The surface we are looking at belongs to a dual specificity protein-tyrosine phosphatase from Halomonas. It is formed mostly by helices, with aromatic and aliphatic side chains lying among charged ones. A 70-residue minibinder covers it using its first and third helices. Every structure and every effect on binding described here is computed, and none is measured.

Here is the target: MKHLFWLIEGALAGRPGPNNAAWDPQELYNGGIRAVLTLNRGYGVDVTSLEAVGIAHKRIPILVQEPPQPDAFEVAWPALEETSRWVWEQIQSGNPVLVHCTHGKDRTGLLLAYILVRYYGLASQEAIAHVRRVRPIALTAVGWEQFANDFLRLCQSESAFEKTVIISSQPTLQS

And here is the starting binder: SELEREIIRLFAEVIAGGADLRELERRLEALKRRQRRVRDPQERDTYKMMLNFVERLLQKKIEEARRRAQ

The predicted pose of the binder on its target:
């Protein structure tokens, strides 16, 4: 599929939003996508067309400013808690997820890295490196790499991540 | 650093719940005093942001506990 990159093959993908690069809901469905998560205002997202082909849709905006401001942790934490939980629930139900923001790089990259920290136990730099292997421009906007690294270091404690999340089947990370 | 590890541990205990909230407040204040003495300006600023965030989360937990007690 054009403009789509798999972080976890057949389970979790990212891309730019449809105003940057149009998508065809039927093509997404045929390519294995079963859920779409919108991290911005959702301009250009035709929810009715997604649902008509059998793709679930959720919008949970990540309102961290560009560049990130001193309040970025407070803005990001509840959004990443909610978005990562929804994504993981979809994956565990057998529904591959496509995540997007406007450009599919900073807010998308942050959520993808957060999922690797929370559910796969990666350290913050490992998680960012895995995301950048499939999206080289992830977290490259001004201030975003520093913010993501600091935020993910804070969140990478085993105590912040419940053990029971690992009991269910985990899709394998790409080599 | 040792201070960063203690900040991360405090955050995890605030998130997990069940800990004595007054004890978490005391630990937070002790870590804030240590953070102000960090000599590297970048480290000091990063730890300040982390501790301010943990403090706001802890205050929300304290407010929730007070509402339930009423």
């Amino acid at each position: 599929m054009k403009h789509l990159f798999w972080l976890i093959e057949g389970a979790l993908a990212g891309r730019p939003g449809p105003n940057n690069a149009a998508w065809d809901p039927q093509e997404l469905y045929n390519g294995g996508i079963r859920a779409v998560l919108t991290l911005n205002r959702g301009y250009g997202v035709d929810v009715t067309s997604l649902e008509a082909v059998g793709i679930a849709h959720k919008r949970i905006p990540i309102l961290v400013q560009e560049p990130p401001q001193p309040d970025a942790f407070e803005v990001a934490w509840p959004a990443l808690e909610e978005t990562s939980r929804w994504v993981w629930e979809q994956i565990q139900s057998g529904n591959p997820v496509l995540v997007h923001c406007t450009h599919g790089k900073d807010r998308t990259g942050l959520l993808l890295a957060y999922i690797l920290v929370r559910y796969y136990g990666l350290a913050s730099q490992e998680a960012i490196a895995h995301v950048r292997r499939v999206r080289p421009i992830a977290l490259t906007a001004v201030g975003w790499e520093q913010f993501a690294n600091d935020f993910l270091r804070l969140c990478q404690s085993e105590s912040a991540f419940e053990k029971t999340v690992i009991i269910s089947s985990q899709p394998t990370l790409q080599s | 650093s040792e201070l960063e590890r203690e900040i991360i541990r405090l955050f995890a205990e605030v998130i997990a719940g069940g800990a004595d909230l007054r004890e978490l407040e005391r630990r937070l204040e002790a870590l804030k005093r240590r953070q102000r003495r960090v000599r590297d300006p970048q480290e000091r600023d990063t730890y300040k942001m982390m501790l301010n965030f943990v403090e706001r989360l802890l205050q929300k937990k304290i407010e929730e506990a007070r509402r339930r007690a009423q």

Each design changes the best binder so far, which we call the parent sequence. Changes are always in the binder, and the residues they contact belong to the target.

## Design 1: I15→M

We begin in helix 1, where I15 rests against the target's W77. If I15→M is introduced, binding is predicted to weaken sharply. Methionine still reaches W77, so the contacts alone don't explain the loss. We keep isoleucine.

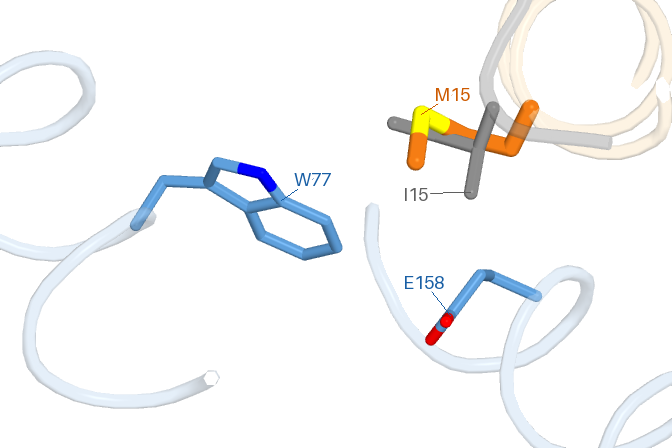
I15→M beside the target's W77 and E158, with the old side chain gray, the new one orange and target residues blue. Each close-up shows one of several predicted models, with close polar atoms joined by dashes; only those that persist from model to model count as bonds in the text.

## Design 2: A12→I

A turn earlier, A12 sits against the target's S159. The predicted outcome of A12→I is a large loss of binding. The variant has no reliable placement on the target. Perhaps a branched side chain needs more room than this spot offers, and alanine stays.

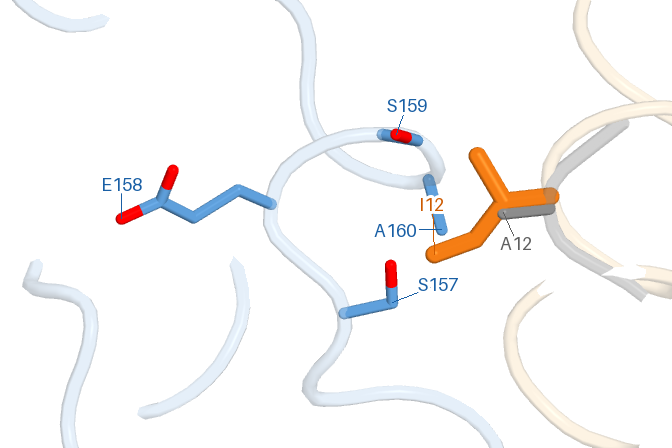
A12→I laid onto the parent's pose, near target residues S157 to A160.

## Design 3: F53→L

Over in helix 3, F53 touches four target residues: F73, E74, W77 and L154. Our model suggests that F53→L greatly hinders recognition. No dependable complex emerges. Leucine is hydrophobic too, but probably cannot span this patch as a flat ring does. The parent stands.

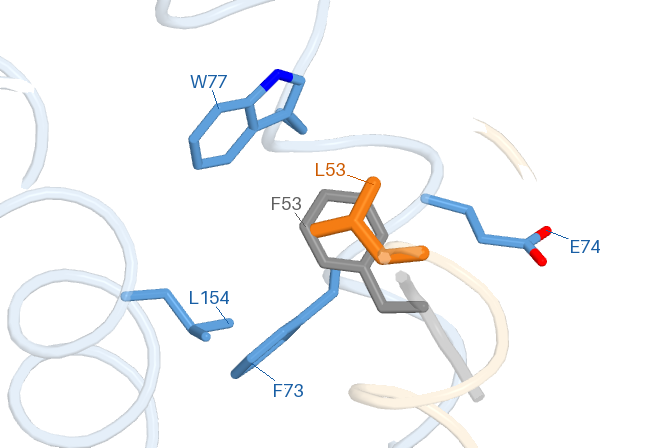
F53→L with the target's F73, E74, W77 and L154.

## Design 4: L57→K

L57, also in helix 3, has no consistent contact with the target. Put L57→K against the parent sequence, and predicted binding is a tie.

The lysine forms a salt bridge with E74 and lies against W77. Elsewhere, the binder's E43 pairs with R153, while its F11 loses C155. The cost of taking charges out of water may cancel what the new pairs offer. We do not adopt the change.

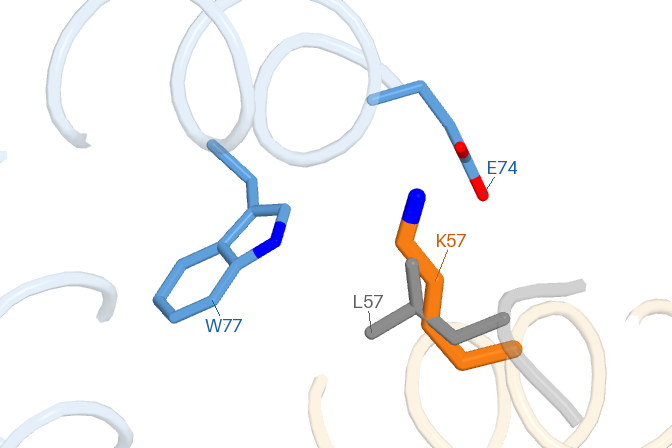
L57→K with the target's E74 and W77.

## Design 5: F53→Y

Now F53→Y adds a hydroxyl to the ring that meets F73, E74, W77 and L154. The calculation places this variant far below the parent sequence, and cannot settle on a pose. With leucine also faring badly, the site seems sensitive to shape, and may have no room or partner for a hydroxyl. Phenylalanine remains.

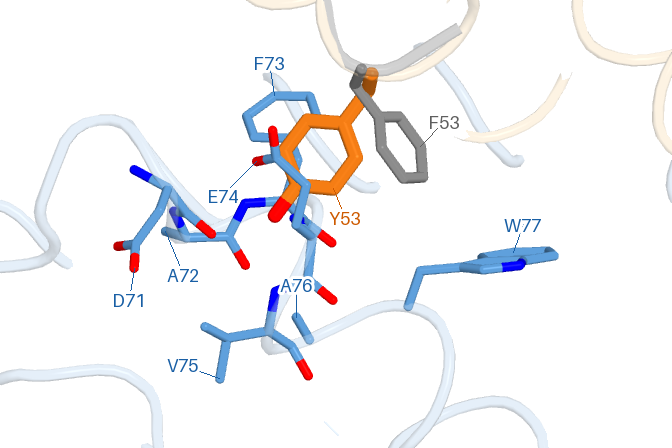
F53→Y laid onto the parent's pose, beside target residues D71 to W77.

## Design 6: F11→M and A12→Q

The binder's F11 nestles against W77, L154 and C155, and its neighbor A12 touches S159. If F11→M and A12→Q go in together, binding is expected to weaken greatly. The pose becomes uncertain. Losing the ring could be responsible, as could enlarging position 12 again, and we cannot separate them. Neither is kept.

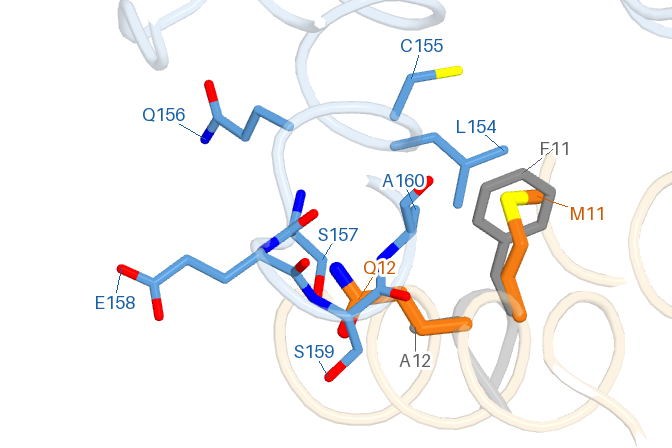
F11→M and A12→Q laid onto the parent's pose, along target residues L154 to A160.

## Design 7: E4→Q and F53→H

The binder's E4 makes a salt bridge with R153, while F53 covers the patch around W77. The computed outcome of E4→Q with F53→H is a heavy loss of binding, with no trustworthy pose. One change removes a charge, and the other brings a smaller, polar ring to a largely oily site. Either might hurt, and both are dropped.

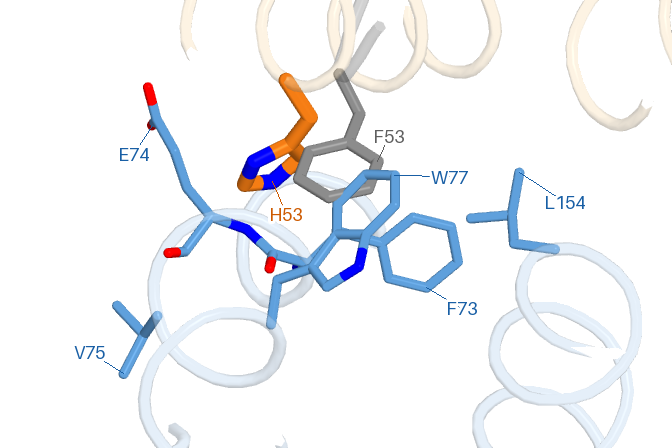
F53→H with the target's F73, E74, V75, W77 and L154.

## Design 8: R56→Y

R56, in helix 3, lies along the target's E74 and forms a salt bridge with it. Our model suggests that R56→Y enhances recognition.

Tyrosine stays against E74, without the charge pairing. In helix 1, the binder's R5 now meets F161, and I8 gains Q156 and F161, while M50 in helix 3 lets go of D150. So the salt bridge appears dispensable, and the gain may come partly from how the whole binder settles. This becomes the parent sequence.

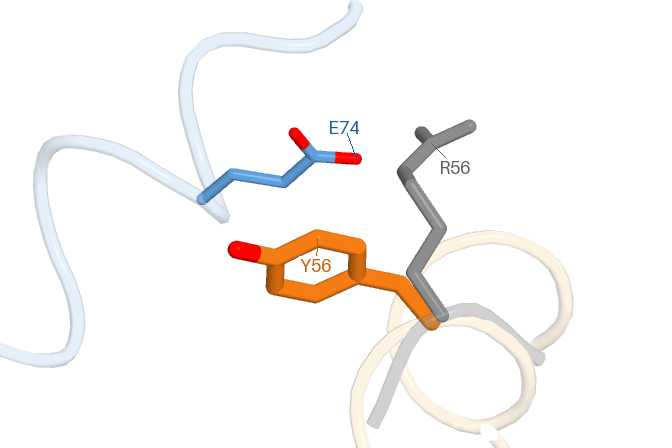
R56→Y beside the target's E74.

## Design 9: R9→M and Y56→V

In this parent, the binder's R9 has a salt bridge to E158, and Y56 leans on E74. Compare R9→M plus Y56→V with the parent sequence, and the predicted advantage goes to the parent by a wide margin.

Valine still touches E74, but methionine finds no lasting partner. The binder's R5 and I8 lose F161, and I8 trades Q156 for S157. Helix 1 may have lost an anchor in R9, though valine could share the blame. We keep R9 and Y56.

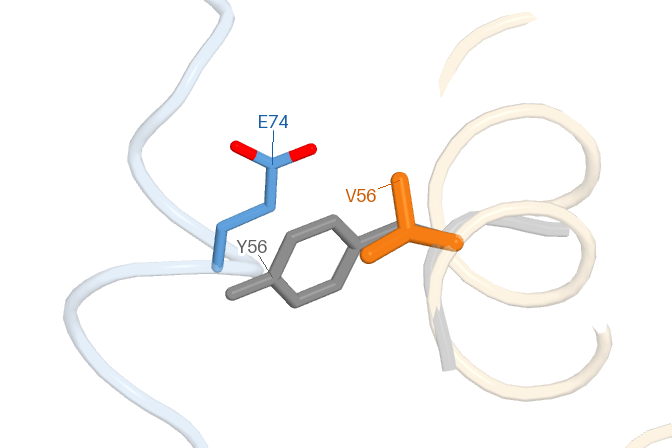
Y56→V beside the target's E74.

## Design 10: Q42→E and F53→L

The binder's Q42 only grazes Q146, whereas F53 has its four partners. Modelling Q42→E with F53→L puts the pair far below the parent sequence.

Glutamate still just brushes Q146. Leucine holds F73, E74 and W77 but misses L154, and the binder shifts: its M49 and M50 meet F73, while R5 and I8 lose F161, and I8 also loses Q156. Leucine is the likelier culprit, since it fared badly alone. The parent is unchanged.

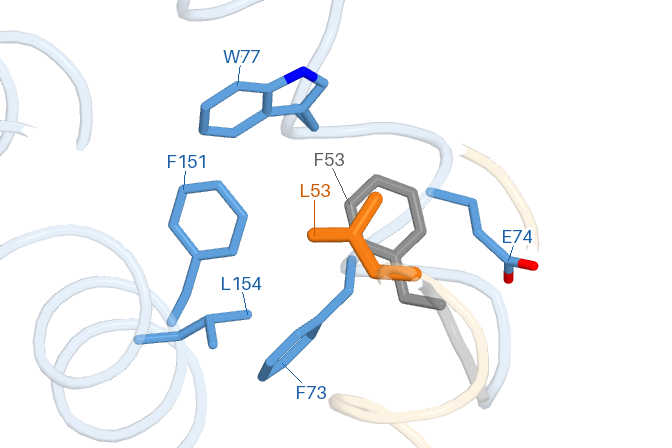
F53→L among the target's F73, E74, W77, F151 and L154.

## Design 11: I8→F and Y47→F

The binder's I8 fits against L154, Q156 and F161, and Y47 has only a glancing contact with R153. If we introduce I8→F and Y47→F, predicted binding falls steeply, and no convincing pose remains. A ring at position 8 may crowd the interface, although the missing hydroxyl at 47 could also matter. We discard both.

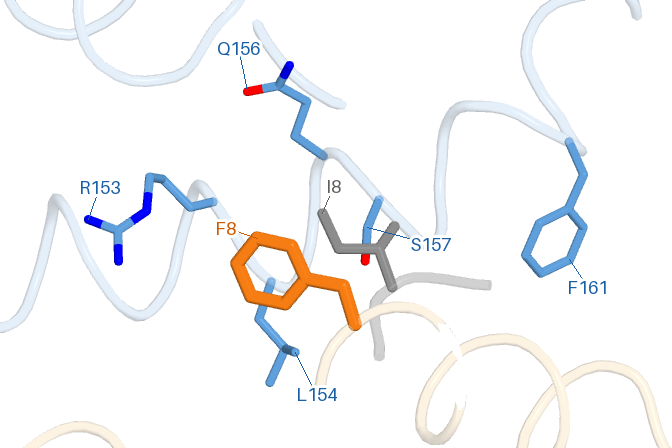
I8→F near the target's R153, L154, Q156, S157 and F161.

## Design 12: I8→N and I15→Y

Here we change I8, with those same three partners, and I15, which touches W77. The expected outcome of I8→N with I15→Y is a loss of binding.

Asparagine hydrogen-bonds to the backbone of R153 and L154 and touches S157. Tyrosine contacts W77, E81, A160 and F161, with a hydrogen bond to E81. But the binder's R5 loses F161, and R9 loses its salt bridge to E158. The new bonds may not repay those losses and the missing isoleucine packing. Neither change goes forward.

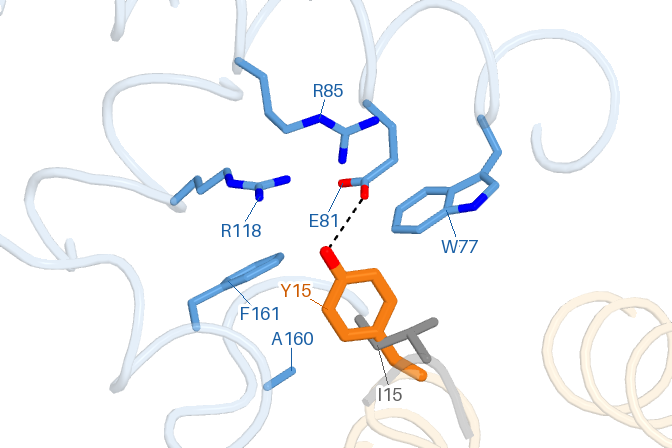
I15→Y with the target's W77, E81, R85, R118, A160 and F161.

## Design 13: I15→R and Y56→N

In the parent, I15 rests on W77 and Y56 on E74. Our model suggests that I15→R together with Y56→N improves recognition.

Arginine stays against W77, and asparagine hydrogen-bonds to E74. The binder's I8 gains R153, M49 gains F73 and V54 gains L154, while T46 loses a hydrogen bond to D150. Arginine often lies favorably against tryptophan, and an amide can donate a hydrogen bond to a carboxylate. Both are plausible contributions, but neither change is tested alone. This is our new parent sequence.

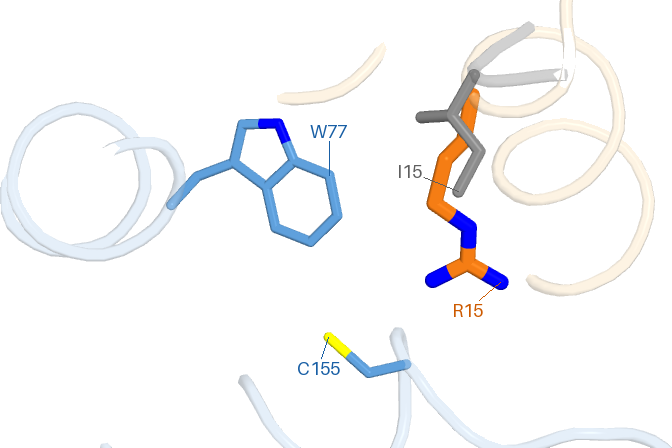
I15→R beside the target's W77 and C155.

## Design 14: F11→Y and L57→F

The binder's F11 contacts W77, L154 and C155, and L57 just skims W77. Set F11→Y with L57→F against the parent sequence, and the computed advantage lies strongly with the parent. The variant cannot be placed with confidence. A hydroxyl may be unwelcome in that hydrophobic patch, or the added ring may crowd W77. We retain F11 and L57.

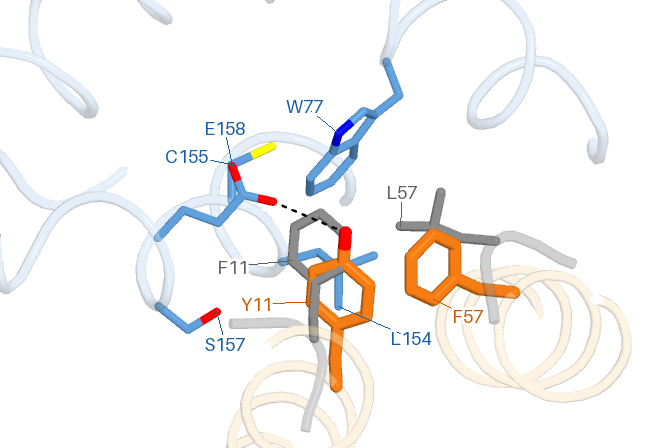
F11→Y and L57→F with the target's W77, L154, C155, S157 and E158.

## Design 15: F11→Y and T46→E

F11 has the same partners here, and the binder's T46 sits against D150. The prediction for F11→Y with T46→E lands far below the parent sequence, again without a dependable pose. Glutamate beside an aspartate invites repulsion. Still, tyrosine at 11 is common to this design and the previous one, so it is also suspect. Both changes are set aside.

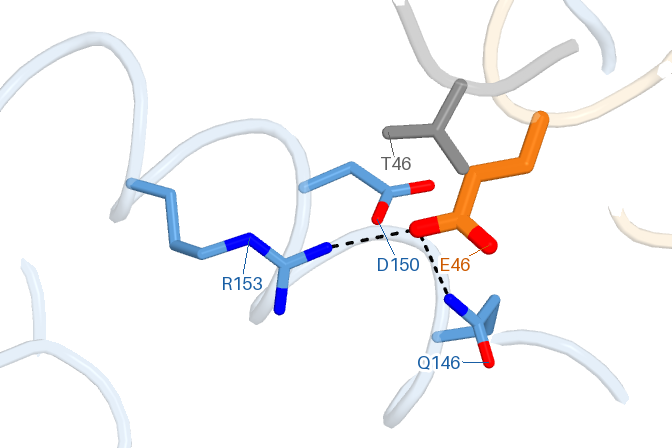
T46→E near the target's Q146, D150 and R153.

## What the target asks of a binder

The best binder overall is design 13, which differs from the start by I15→R and R56→N. Its modelled interface is confident, and it is predicted to bind far better than the starting binder.

Its sequence is: SELEREIIRLFAEVRAGGADLRELERRLEALKRRQRRVRDPQERDTYKMMLNFVENLLQKKIEEARRRAQ

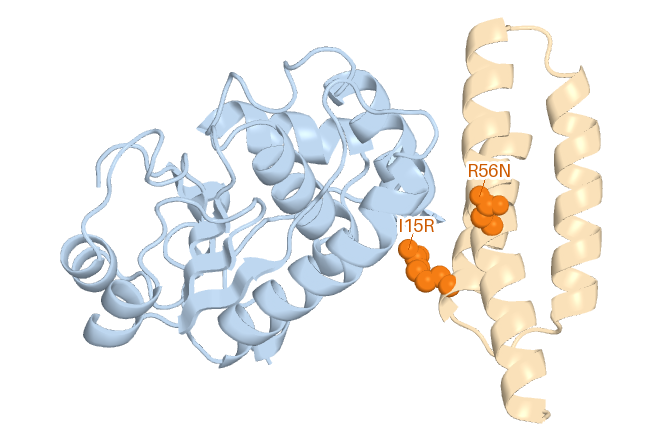
The final complex, with the target pale blue, the binder pale orange and the side chains that differ from the start as orange spheres.

The predictions favor a hydrophobic center, with the binder's F11 and F53 both meeting the target's W77 and L154. The evidence for phenylalanine is firmest at 53, where leucine and tyrosine each fare badly alone; F11 is only ever changed alongside another residue. The binder's I8, M49, M50 and V54 surround these rings with nonpolar packing, and position 12 appears best left small.

Around that center, the predictions favor polar partners. The binder's E4 pairs with R153 and its R9 with E158, while R15 against W77 and N56 bonded to E74 are supported as a pair. Position 56 need not be charged, and an extra salt bridge from 57 brings no predicted gain.

They argue against methionine at 15, isoleucine at 12 and the replacements tried at 53. More tentatively, they advise against replacing F11, putting a ring or an amide at 8, removing the charge at 4 or 9, or placing an acid at 46, opposite the target's D150.